# Side-chain changes in a minibinder against a Dictyoglomus ARMT1-like protein

The starting design was a 90-residue minibinder, modelled with its first and third helices against a damage-control phosphatase ARMT1-like metal-binding domain-containing protein from Dictyoglomus.

Target sequence: MKTRWECYTCFFRQAESALKRINIPNEKKIEIIKEIAKDLEKLSPEDTPSYNTYFIFKKIYELSGVEDPYFEEKKYYNQQGLKLYEALRNIVLSSEDPLYTAIKVAIAGNVIDLGILNISKLNLGEYIKEIINIPLAIDHYFYFKNELSKTNEILYLLDNAGEIVFDKILIEELSKEKEVIAVVNENPVINDALMEDAIEVGLNKCAKIITTGSGSVGKPPELGGEEYQKTFNSAKLIISKGQANYESLEGRGYNIFFLLKAKCEVVAENLGVKEGDLVFLYEKAKNSSK

Starting binder sequence: EDLGLDYSNPEKITNEDFAKIRRLLRDEVKEARDIYEKLFNKGVSDADIAKALIANGDISPDAVAYEIYMFEDLDEDELREVMKMLRKRK

Predicted starting complex, target first:
């Protein structure tokens, strides 16, 4: 997916969002925004929005001197997600189709704002029912069942900390009969899950956890280390979480299912849906020559 | 309804074309998929399902083509044959 003109205004909004999370003087934030403006001239619209976004966050981290500005937020979101885990797991296990319900839970993990969620004030049963009944604008579950029957191993590309608790519920269902390799980032990138987040939420109990061997916005194999590239290129079925992974991997001929919310008009148009829509999209591998 | 797609060369249908079909023909794509799933579960071959979808006058050719492209058990010659049938329907 290529960068469009709308993405250039979005890069500034993403920079603003990151700078709000960094405790530095206003004058320093102004300097960083000016340096980002200079860098926008160097970005190529032939690159993905996620690839171009990486350089913006890299600049912010370098100039702010903050190693992981999202560290405490990621820990908080993991714990907030874990407060929902048992209720979500029980709904999945009691449903007529646990696998489909787990997929709906994993997709819903992209919609829930764990930062403002007040679990003690919820009617939890009704909240969970609303989550699992959210309509999908694209629902390729039939193809997923068929593809799942053809493989013993799944490569699962994770996205954000906190959200990985919802992914854990789907991975637990898959791991009943399949081996799951879950992928996190090696180095801090925004609120992306790292190895420490996966271990904190107990993902290592139901999946083999590997890292990208790097830190990128999205997890395309060419931006990862040698182990990640080998694992990715041998995968016969891929589950991809989130918009950055979609931007990086769509249209490349992989056998891949994308689970995401279309968070902007550019991605929504590329998917053929409306902004805010939830998707479970299959891209069929061409040639099947792996 | 007329998206200008060339069914005679299905390998050249792009992801952008598929996105347009999903956006403009969402309900018809879902109906075609529901028919495919029903017939597949009854043991009907992909070739015969394609013919049934093509014969269904209530689903536009572009939505039918979208679903047929997803079929696993059509070889290249079979796919070209059914796509020619779909073009002749209109």
């Amino acid at each position: 997916m290529k960068t469009r003109w709308e993405c250039y205004t979005c890069f500034f909004r993403q920079a603003e969002s990151a700078l709000k999370r960094i405790n530095i003087p206003n004058e320093k934030k102004i300097e960083i925004i000016k340096e980002i403006a200079k860098d926008l001239e160097k970005l190529s619209p032939e690159d993905t929005p996620s690839y171009n976004t990486y350089f913006i966050f890299k600049k912010i981290y370098e100039l702010s001197g903050v190693e992981d500005p999202y560290f405490e937020e990621k820990k908080y979101y993991n714990q907030q997600g874990l407060k929902l885990y048992e209720a979500l797991r029980n709904i999945v296990l009691s449903s007529e189709d646990p696998l489909y319900t787990a997929i709906k839970v994993a997709i819903a993990g992209n919609v829930i704002d764990l930062g403002i969620l007040n679990i003690s004030k919820l009617n939890l049963g009704e909240y969970i029912k609303e989550i699992i009944n959210i309509p999908l604008a694209i629902d390729h579950y039939f193809y997923f069942k068929n593809e799942l029957s053809k493989t013993n191993e799944i490569l699962y590309l994770l996205d954000n900390a906190g959200e990985i608790v919802f992914d854990k519920i789907l991975i637990e269902e898959l791991s009943k009969e399949k081996e799951v390799i879950a992928v996190v980032n090696e180095n801090p990138v925004i609120n992306d899950a790292l190895m420490e987040d996966a271990i904190e939420v107990g993902l290592n109990k139901c999946a083999k956890i590997i890292t990208t061997g790097s830190g990128s916005v999205g997890k395309p194999p060419e931006l990862g280390g040698e182990e990640y590239q080998k694992t990715f290129n041998s995968a016969k079925l891929i589950i991809s979480k989130g918009q950055a992974n979609y931007e990086s991997l769509e249209g490349r001929g992989y056998n891949i299912f994308f689970l995401l919310k279309a968070k902007c008009e550019v991605v929504a148009e590329n998917l053929g849906v409306k902004e805010g829509d939830l998707v479970f999209l299959y891209e069929k591998a061409k040639n099947s020559s792996k | 309804e007329d998206l200008g797609l060339d069914y005679s060369n299905p390998e050249k249908i792009t992801n952008e074309d598929f996105a347009k079909i999903r956006r403009l023909l969402r309900d018809e794509v879902k109906e075609a998929r529901d028919i495919y799933e029903k017939l597949f579960n009854k043991g009907v071959s992909d070739a015969d399902i394609a013919k049934a979808l093509i014969a269904n006058g209530d689903i536009s050719p572009d939505a039918v083509a979208y679903e047929i492209y997803m079929f696993e058990d059509l070889d290249e010659d079979e796919l070209r044959e059914v796509m020619k049938m779909l073009r002749k329907r209109k």

Along binder helix 1, Asn15, Arg22 and Arg26 made polar contacts with target Glu283, the Leu271 backbone and Asp277, respectively. Binder Tyr36, Glu37 and Phe40 gathered around target Phe142. The neighbouring target Tyr143 met binder Arg33 and, from helix 3, Glu67 and Met70.

All structures and effects described here were computed, not measured.

## p.Phe40Tyr

Predicted binding for p.Phe40Tyr was about equal to that of the starting design. Either ring at this helix 1 position rested against target Phe142, and the added hydroxyl found no partner. The starting design remained the current lead.

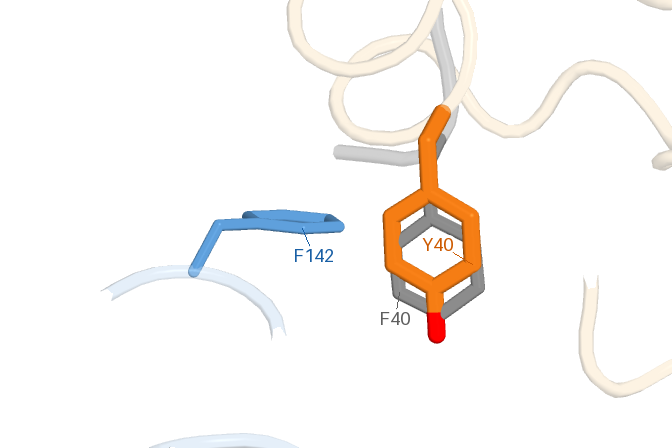
p.Phe40Tyr beside target Phe142, with the old side chain in gray, the new one in orange and target residues in blue. Each close-up shows one of several predicted models, with close polar atoms joined by dashes; some don't hold up in repeat predictions, and the text doesn't count them.

## p.Ala19Ile

With p.Ala19Ile, predicted binding was diminished. Binder Ala19, in helix 1, lightly brushed target Glu269, Asn270, Leu271 and Gly272, whereas the variant could not be placed reliably. A branched side chain probably needed more room than this spot offered, and alanine stayed.

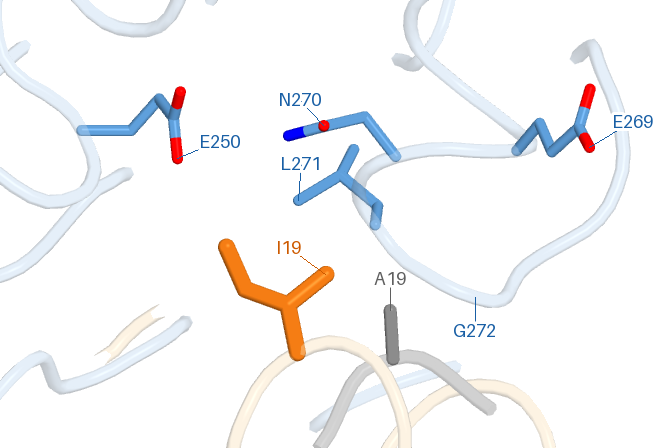
p.Ala19Ile with target Glu250 and Glu269 through Gly272.

## p.Arg33Leu

The p.Arg33Leu change raised predicted affinity greatly. Arginine in helix 1 had hydrogen-bonded to the backbone of target Asp139 and leaned on Tyr143; leucine kept only the Tyr143 contact. A compact nonpolar group apparently suited that aromatic surface better than a long charged one, which is costly to withdraw from water. This variant became the current lead.

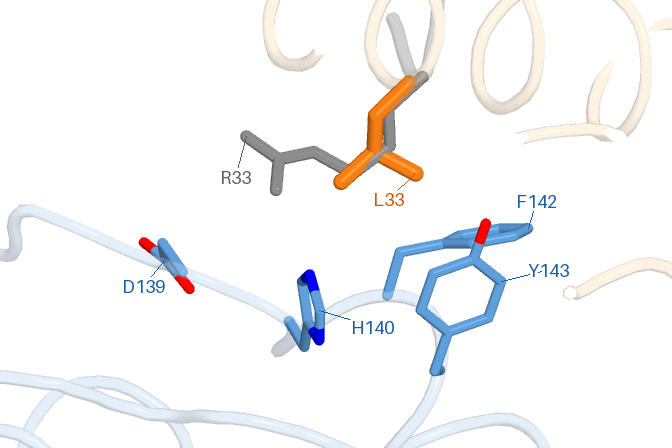
p.Arg33Leu with target Asp139, His140, Phe142 and Tyr143.

## p.Phe71Asp

As a result of p.Phe71Asp, some predicted affinity was lost. The backbone of binder Phe71, in a loop, had hydrogen-bonded to target Lys284, but aspartate held no lasting contact, perhaps because the loop shifted. New contacts from binder Leu33 to target Phe142 and binder Glu37 to target Lys145 did not compensate, so Phe71 stayed.

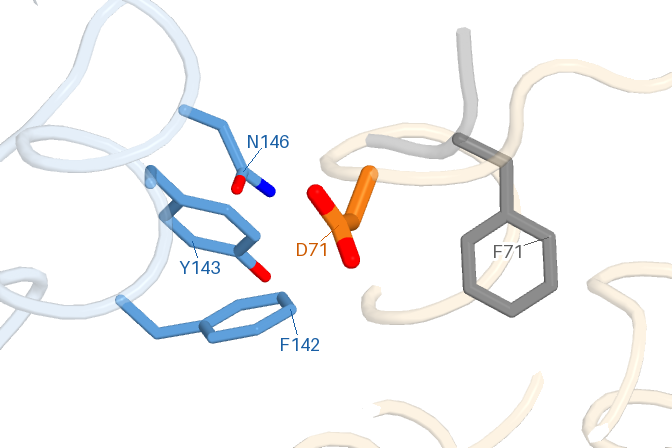
p.Phe71Asp with target Phe142, Tyr143 and Asn146.

## p.Glu67Arg

The p.Glu67Arg variant was expected to bind far less tightly than the current lead. Arginine in helix 3 still hydrogen-bonded to target Tyr143 and also lay against it, so the contacts did not explain the drop. The reversed charge or greater length may have been responsible. The change was dropped.

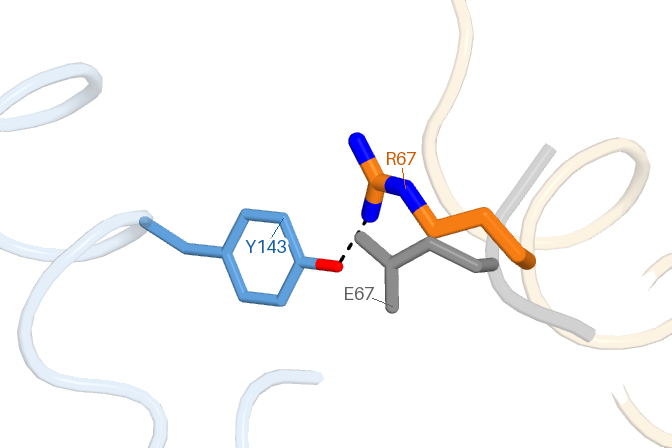
p.Glu67Arg beside target Tyr143.

## p.Glu67Val

Modelling p.Glu67Val suggested much poorer binding. Valine could not make the hydrogen bond to target Tyr143. Binder Met70 also left target Tyr143 and Tyr282, and binder Phe71 lost its bond to Lys284. Binder Asn15, Tyr36 and Phe71 picked up target Glu250, Tyr143 and His140, respectively, hinting at a shifted interface. Glu67, which may have helped seat helix 3, was retained.

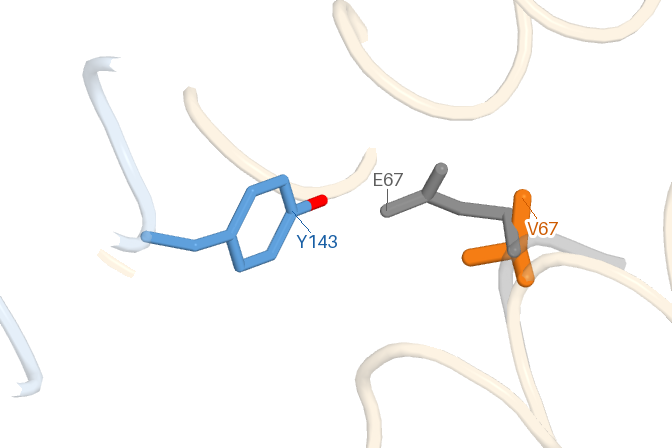
p.Glu67Val beside target Tyr143.

## p.Arg23His

Computed binding for p.Arg23His roughly matched that of the current lead. Both residues sat against target Gly272 from helix 1. The variant added a hydrogen bond between the two backbones, which needs no particular side chain and had also appeared in the starting design. Arg23 stayed.

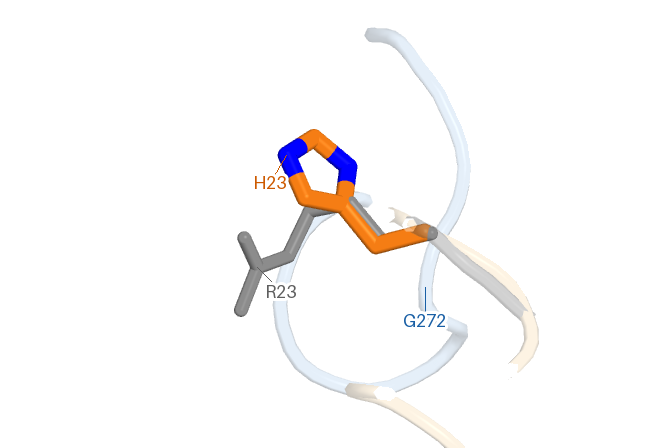
p.Arg23His beside target Gly272.

## p.Phe40Leu

In the p.Phe40Leu variant, modelled binding was weakened. Leucine touched target Phe142 just as phenylalanine had, leaving no clear explanation in the contacts. The change was not kept.

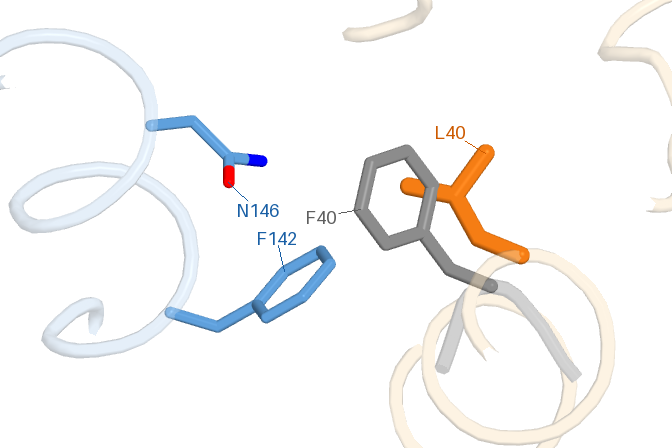
p.Phe40Leu with target Phe142 and Asn146.

## p.Tyr66Phe

The p.Tyr66Phe change lowered predicted affinity. Binder Tyr66, in helix 3, only grazed target His140, and phenylalanine made no persistent contact. The hydroxyl seemed to matter more than so faint a contact implied, and tyrosine stayed.

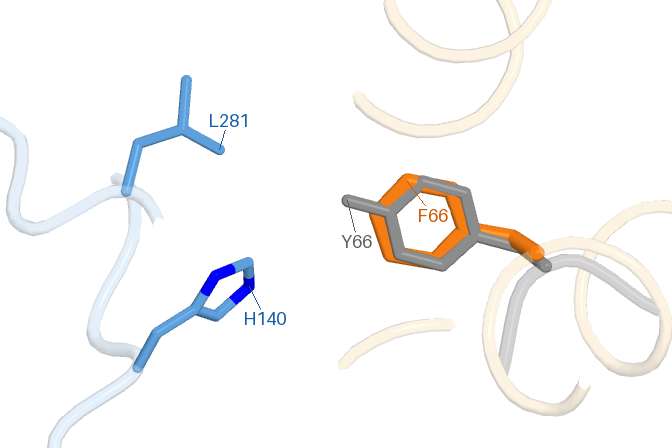
p.Tyr66Phe with target His140 and Leu281.

## p.Ala19Leu and p.Leu33Arg

With p.Ala19Leu and p.Leu33Arg together, much predicted affinity was lost. Binder Ala19 had skimmed target residues 269 to 272 and binder Leu33 had covered target Tyr143, but the variant had no dependable placement. Crowding at one site and restored charge at the other were both plausible causes, which this variant could not separate. Neither change was kept.

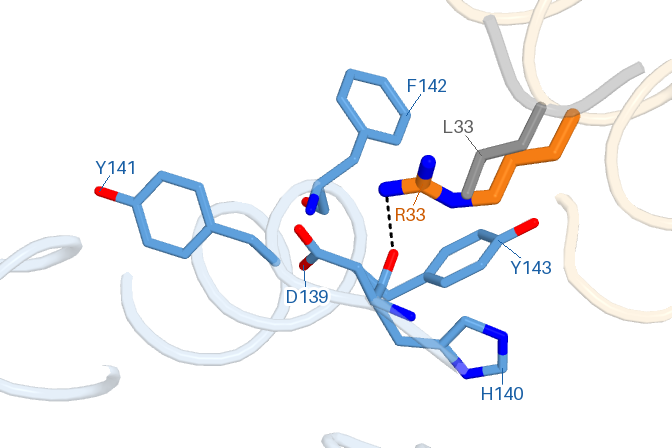
p.Leu33Arg with target Asp139 through Tyr143.

## p.Tyr69Ala

The p.Tyr69Ala variant was predicted to bind more tightly than the current lead, and replaced it. This helix 3 position made only glancing contact with target Lys284 before and after, so the contacts did not account for the gain. Removing the ring may have let nearby residues settle.

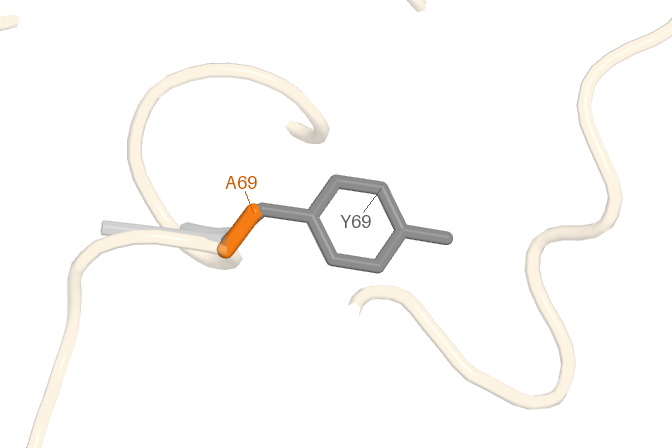
p.Tyr69Ala, with no target residue near enough to be drawn.

## p.Met70Asn

Calculations on p.Met70Asn suggested poorer binding. In the current lead, this helix 3 methionine spanned target Tyr143, Tyr282 and Lys284, while asparagine reached only Tyr143. The shorter, polar side chain was probably a poor cover for the two rings, and Met70 stayed.

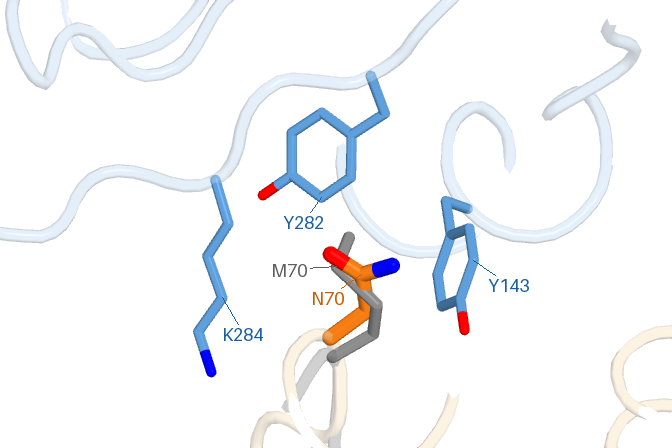
p.Met70Asn with target Tyr143, Tyr282 and Lys284.

## p.Leu33Arg

Predicted binding for p.Leu33Arg alone was far worse than that of the current lead. Arginine regained its hydrogen bond to the target Asp139 backbone and still lay against Tyr143. The extra bond apparently did not repay the cost of placing a charge there, so Leu33 was retained.

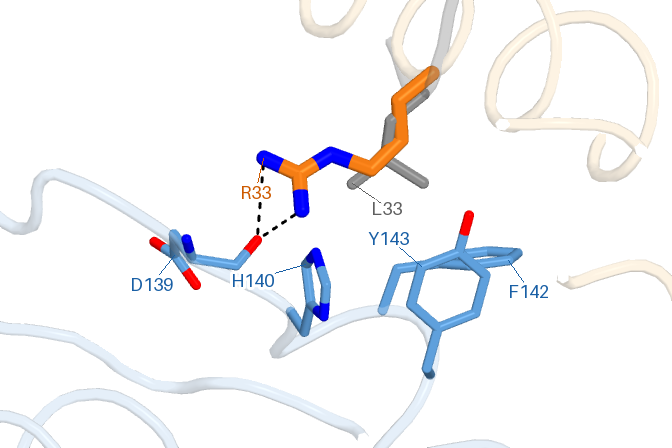
p.Leu33Arg with target Asp139, His140, Phe142 and Tyr143.

## p.Tyr66Glu

With p.Tyr66Glu, computed binding was sharply diminished. Tyrosine had been in slight contact with target His140, and the variant could not be positioned with confidence. Repulsion from nearby target Asp139 was possible, though the earlier loss with phenylalanine suggested a need for tyrosine itself. The change was discarded.

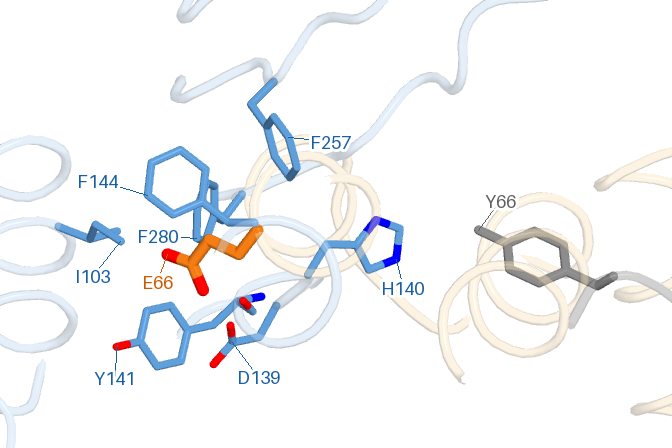
p.Tyr66Glu laid onto the earlier design's pose, with target residues including Asp139, His140, Tyr141 and Phe280.

## p.Phe40Thr

The p.Phe40Thr change left predicted affinity about unchanged. Threonine maintained the contact with target Phe142, so a ring seemed unnecessary here, although the contacts did not show why leucine had fared worse. The current lead kept Phe40.

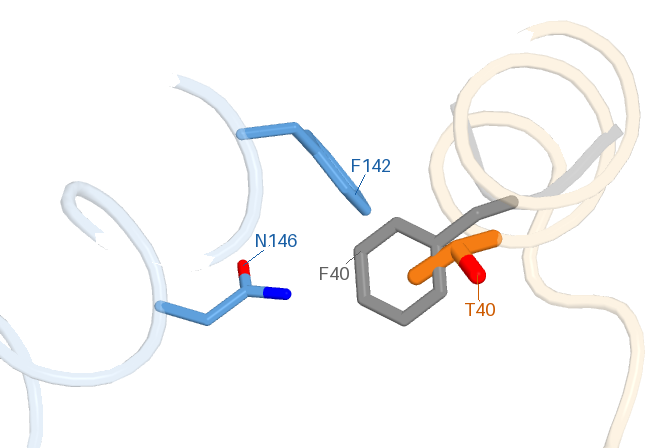
p.Phe40Thr with target Phe142 and Asn146.

## p.Phe40Tyr and p.Ala69Ile

As a result of p.Phe40Tyr and p.Ala69Ile, predicted affinity was gained, and both entered the current lead. Like their predecessors, binder Tyr40 rested on target Phe142 and binder Ile69 scarcely reached target Lys284. The new contacts lay elsewhere: binder Tyr36 met target Tyr143, and binder Glu72 met target Tyr143 and Asn146, suggesting a closer fit along that target helix. Although p.Phe40Tyr had been neutral in the starting design, neither change was tested alone in this background, so the credit belonged to the pair.

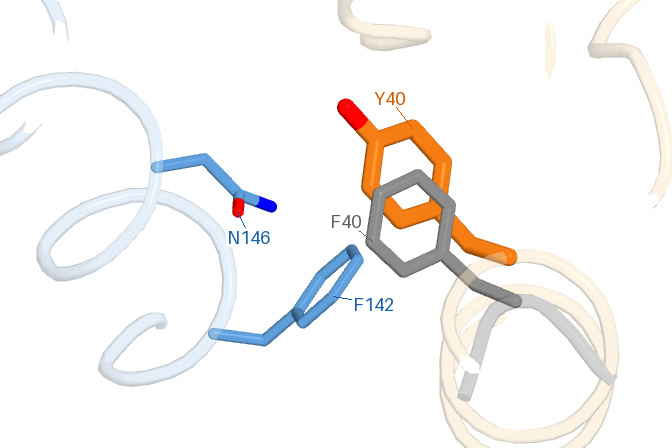
p.Phe40Tyr with target Phe142 and Asn146.

## p.Leu33Gln

The p.Leu33Gln variant was expected to bind much less tightly than the current lead. Glutamine kept the contact with target Tyr143 and added a hydrogen bond to His140. However, binder Met70 came away from target Tyr143 and Tyr282, and binder Phe71 exchanged its bond to Lys284 for contacts with His140 and Tyr143. Binder Tyr40 also reached target Asn146. As with arginine, a polar group seemed ill suited to this site despite finding a partner, and Leu33 stayed.

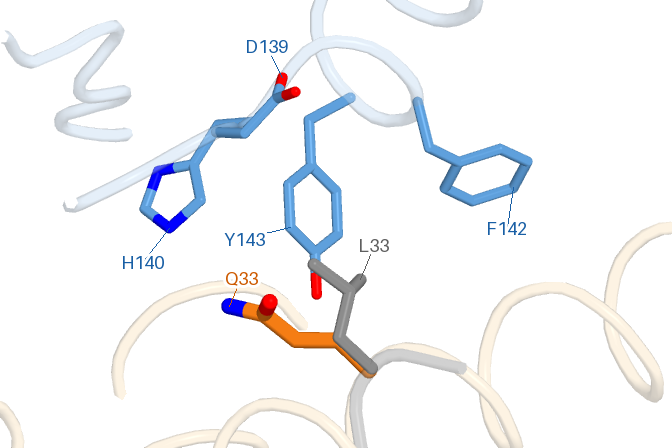
p.Leu33Gln with target Asp139, His140, Phe142 and Tyr143.

## The resulting design and the target's preferences

The best design overall carried p.Arg33Leu, p.Phe40Tyr and p.Tyr69Ile relative to the start. Its predicted binding was far better, and its interface was modelled with confidence.

Final binder sequence: EDLGLDYSNPEKITNEDFAKIRRLLRDEVKEALDIYEKLYNKGVSDADIAKALIANGDISPDAVAYEIIMFEDLDEDELREVMKMLRKRK

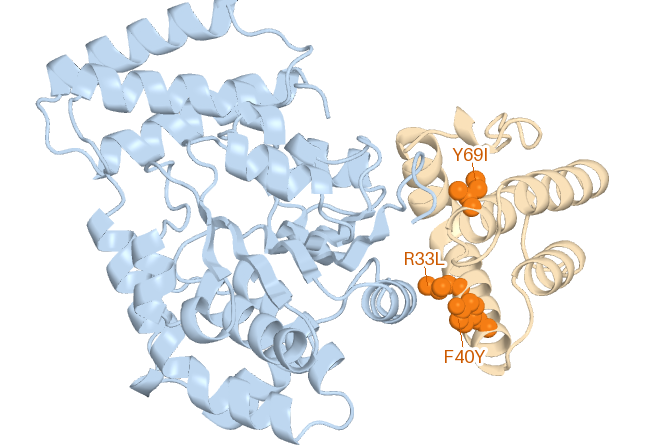
The whole final complex, with the target in pale blue, the binder in pale orange and side chains that differ from the start as orange spheres.

The predictions favored a binder that enclosed target Phe142 and Tyr143. Around Tyr143, this meant nonpolar leucine at binder position 33, hydrogen-bonding glutamate at 67, and a long, nonpolar methionine at 70 that also reached target Tyr282. Binder Tyr36, Glu37 and residue 40 covered Phe142, with phenylalanine, tyrosine or threonine preferred over leucine at 40. Polar contacts bordered this patch, including salt bridges from binder Arg26 to target Asp277 and from binder Glu72 and Asp73 to target Lys150, though no variant tested them.

Elsewhere on the binder, the predictions favored small alanine at 19, tyrosine at 66 and phenylalanine over aspartate at 71, while 23 accepted arginine or histidine. Position 69 did better with alanine, or with isoleucine alongside Tyr40, than with tyrosine. The main things to avoid were bulk at 19, replacement of Tyr66 or Glu67, and polar side chains at 33 or 70, even where one offered an extra hydrogen bond.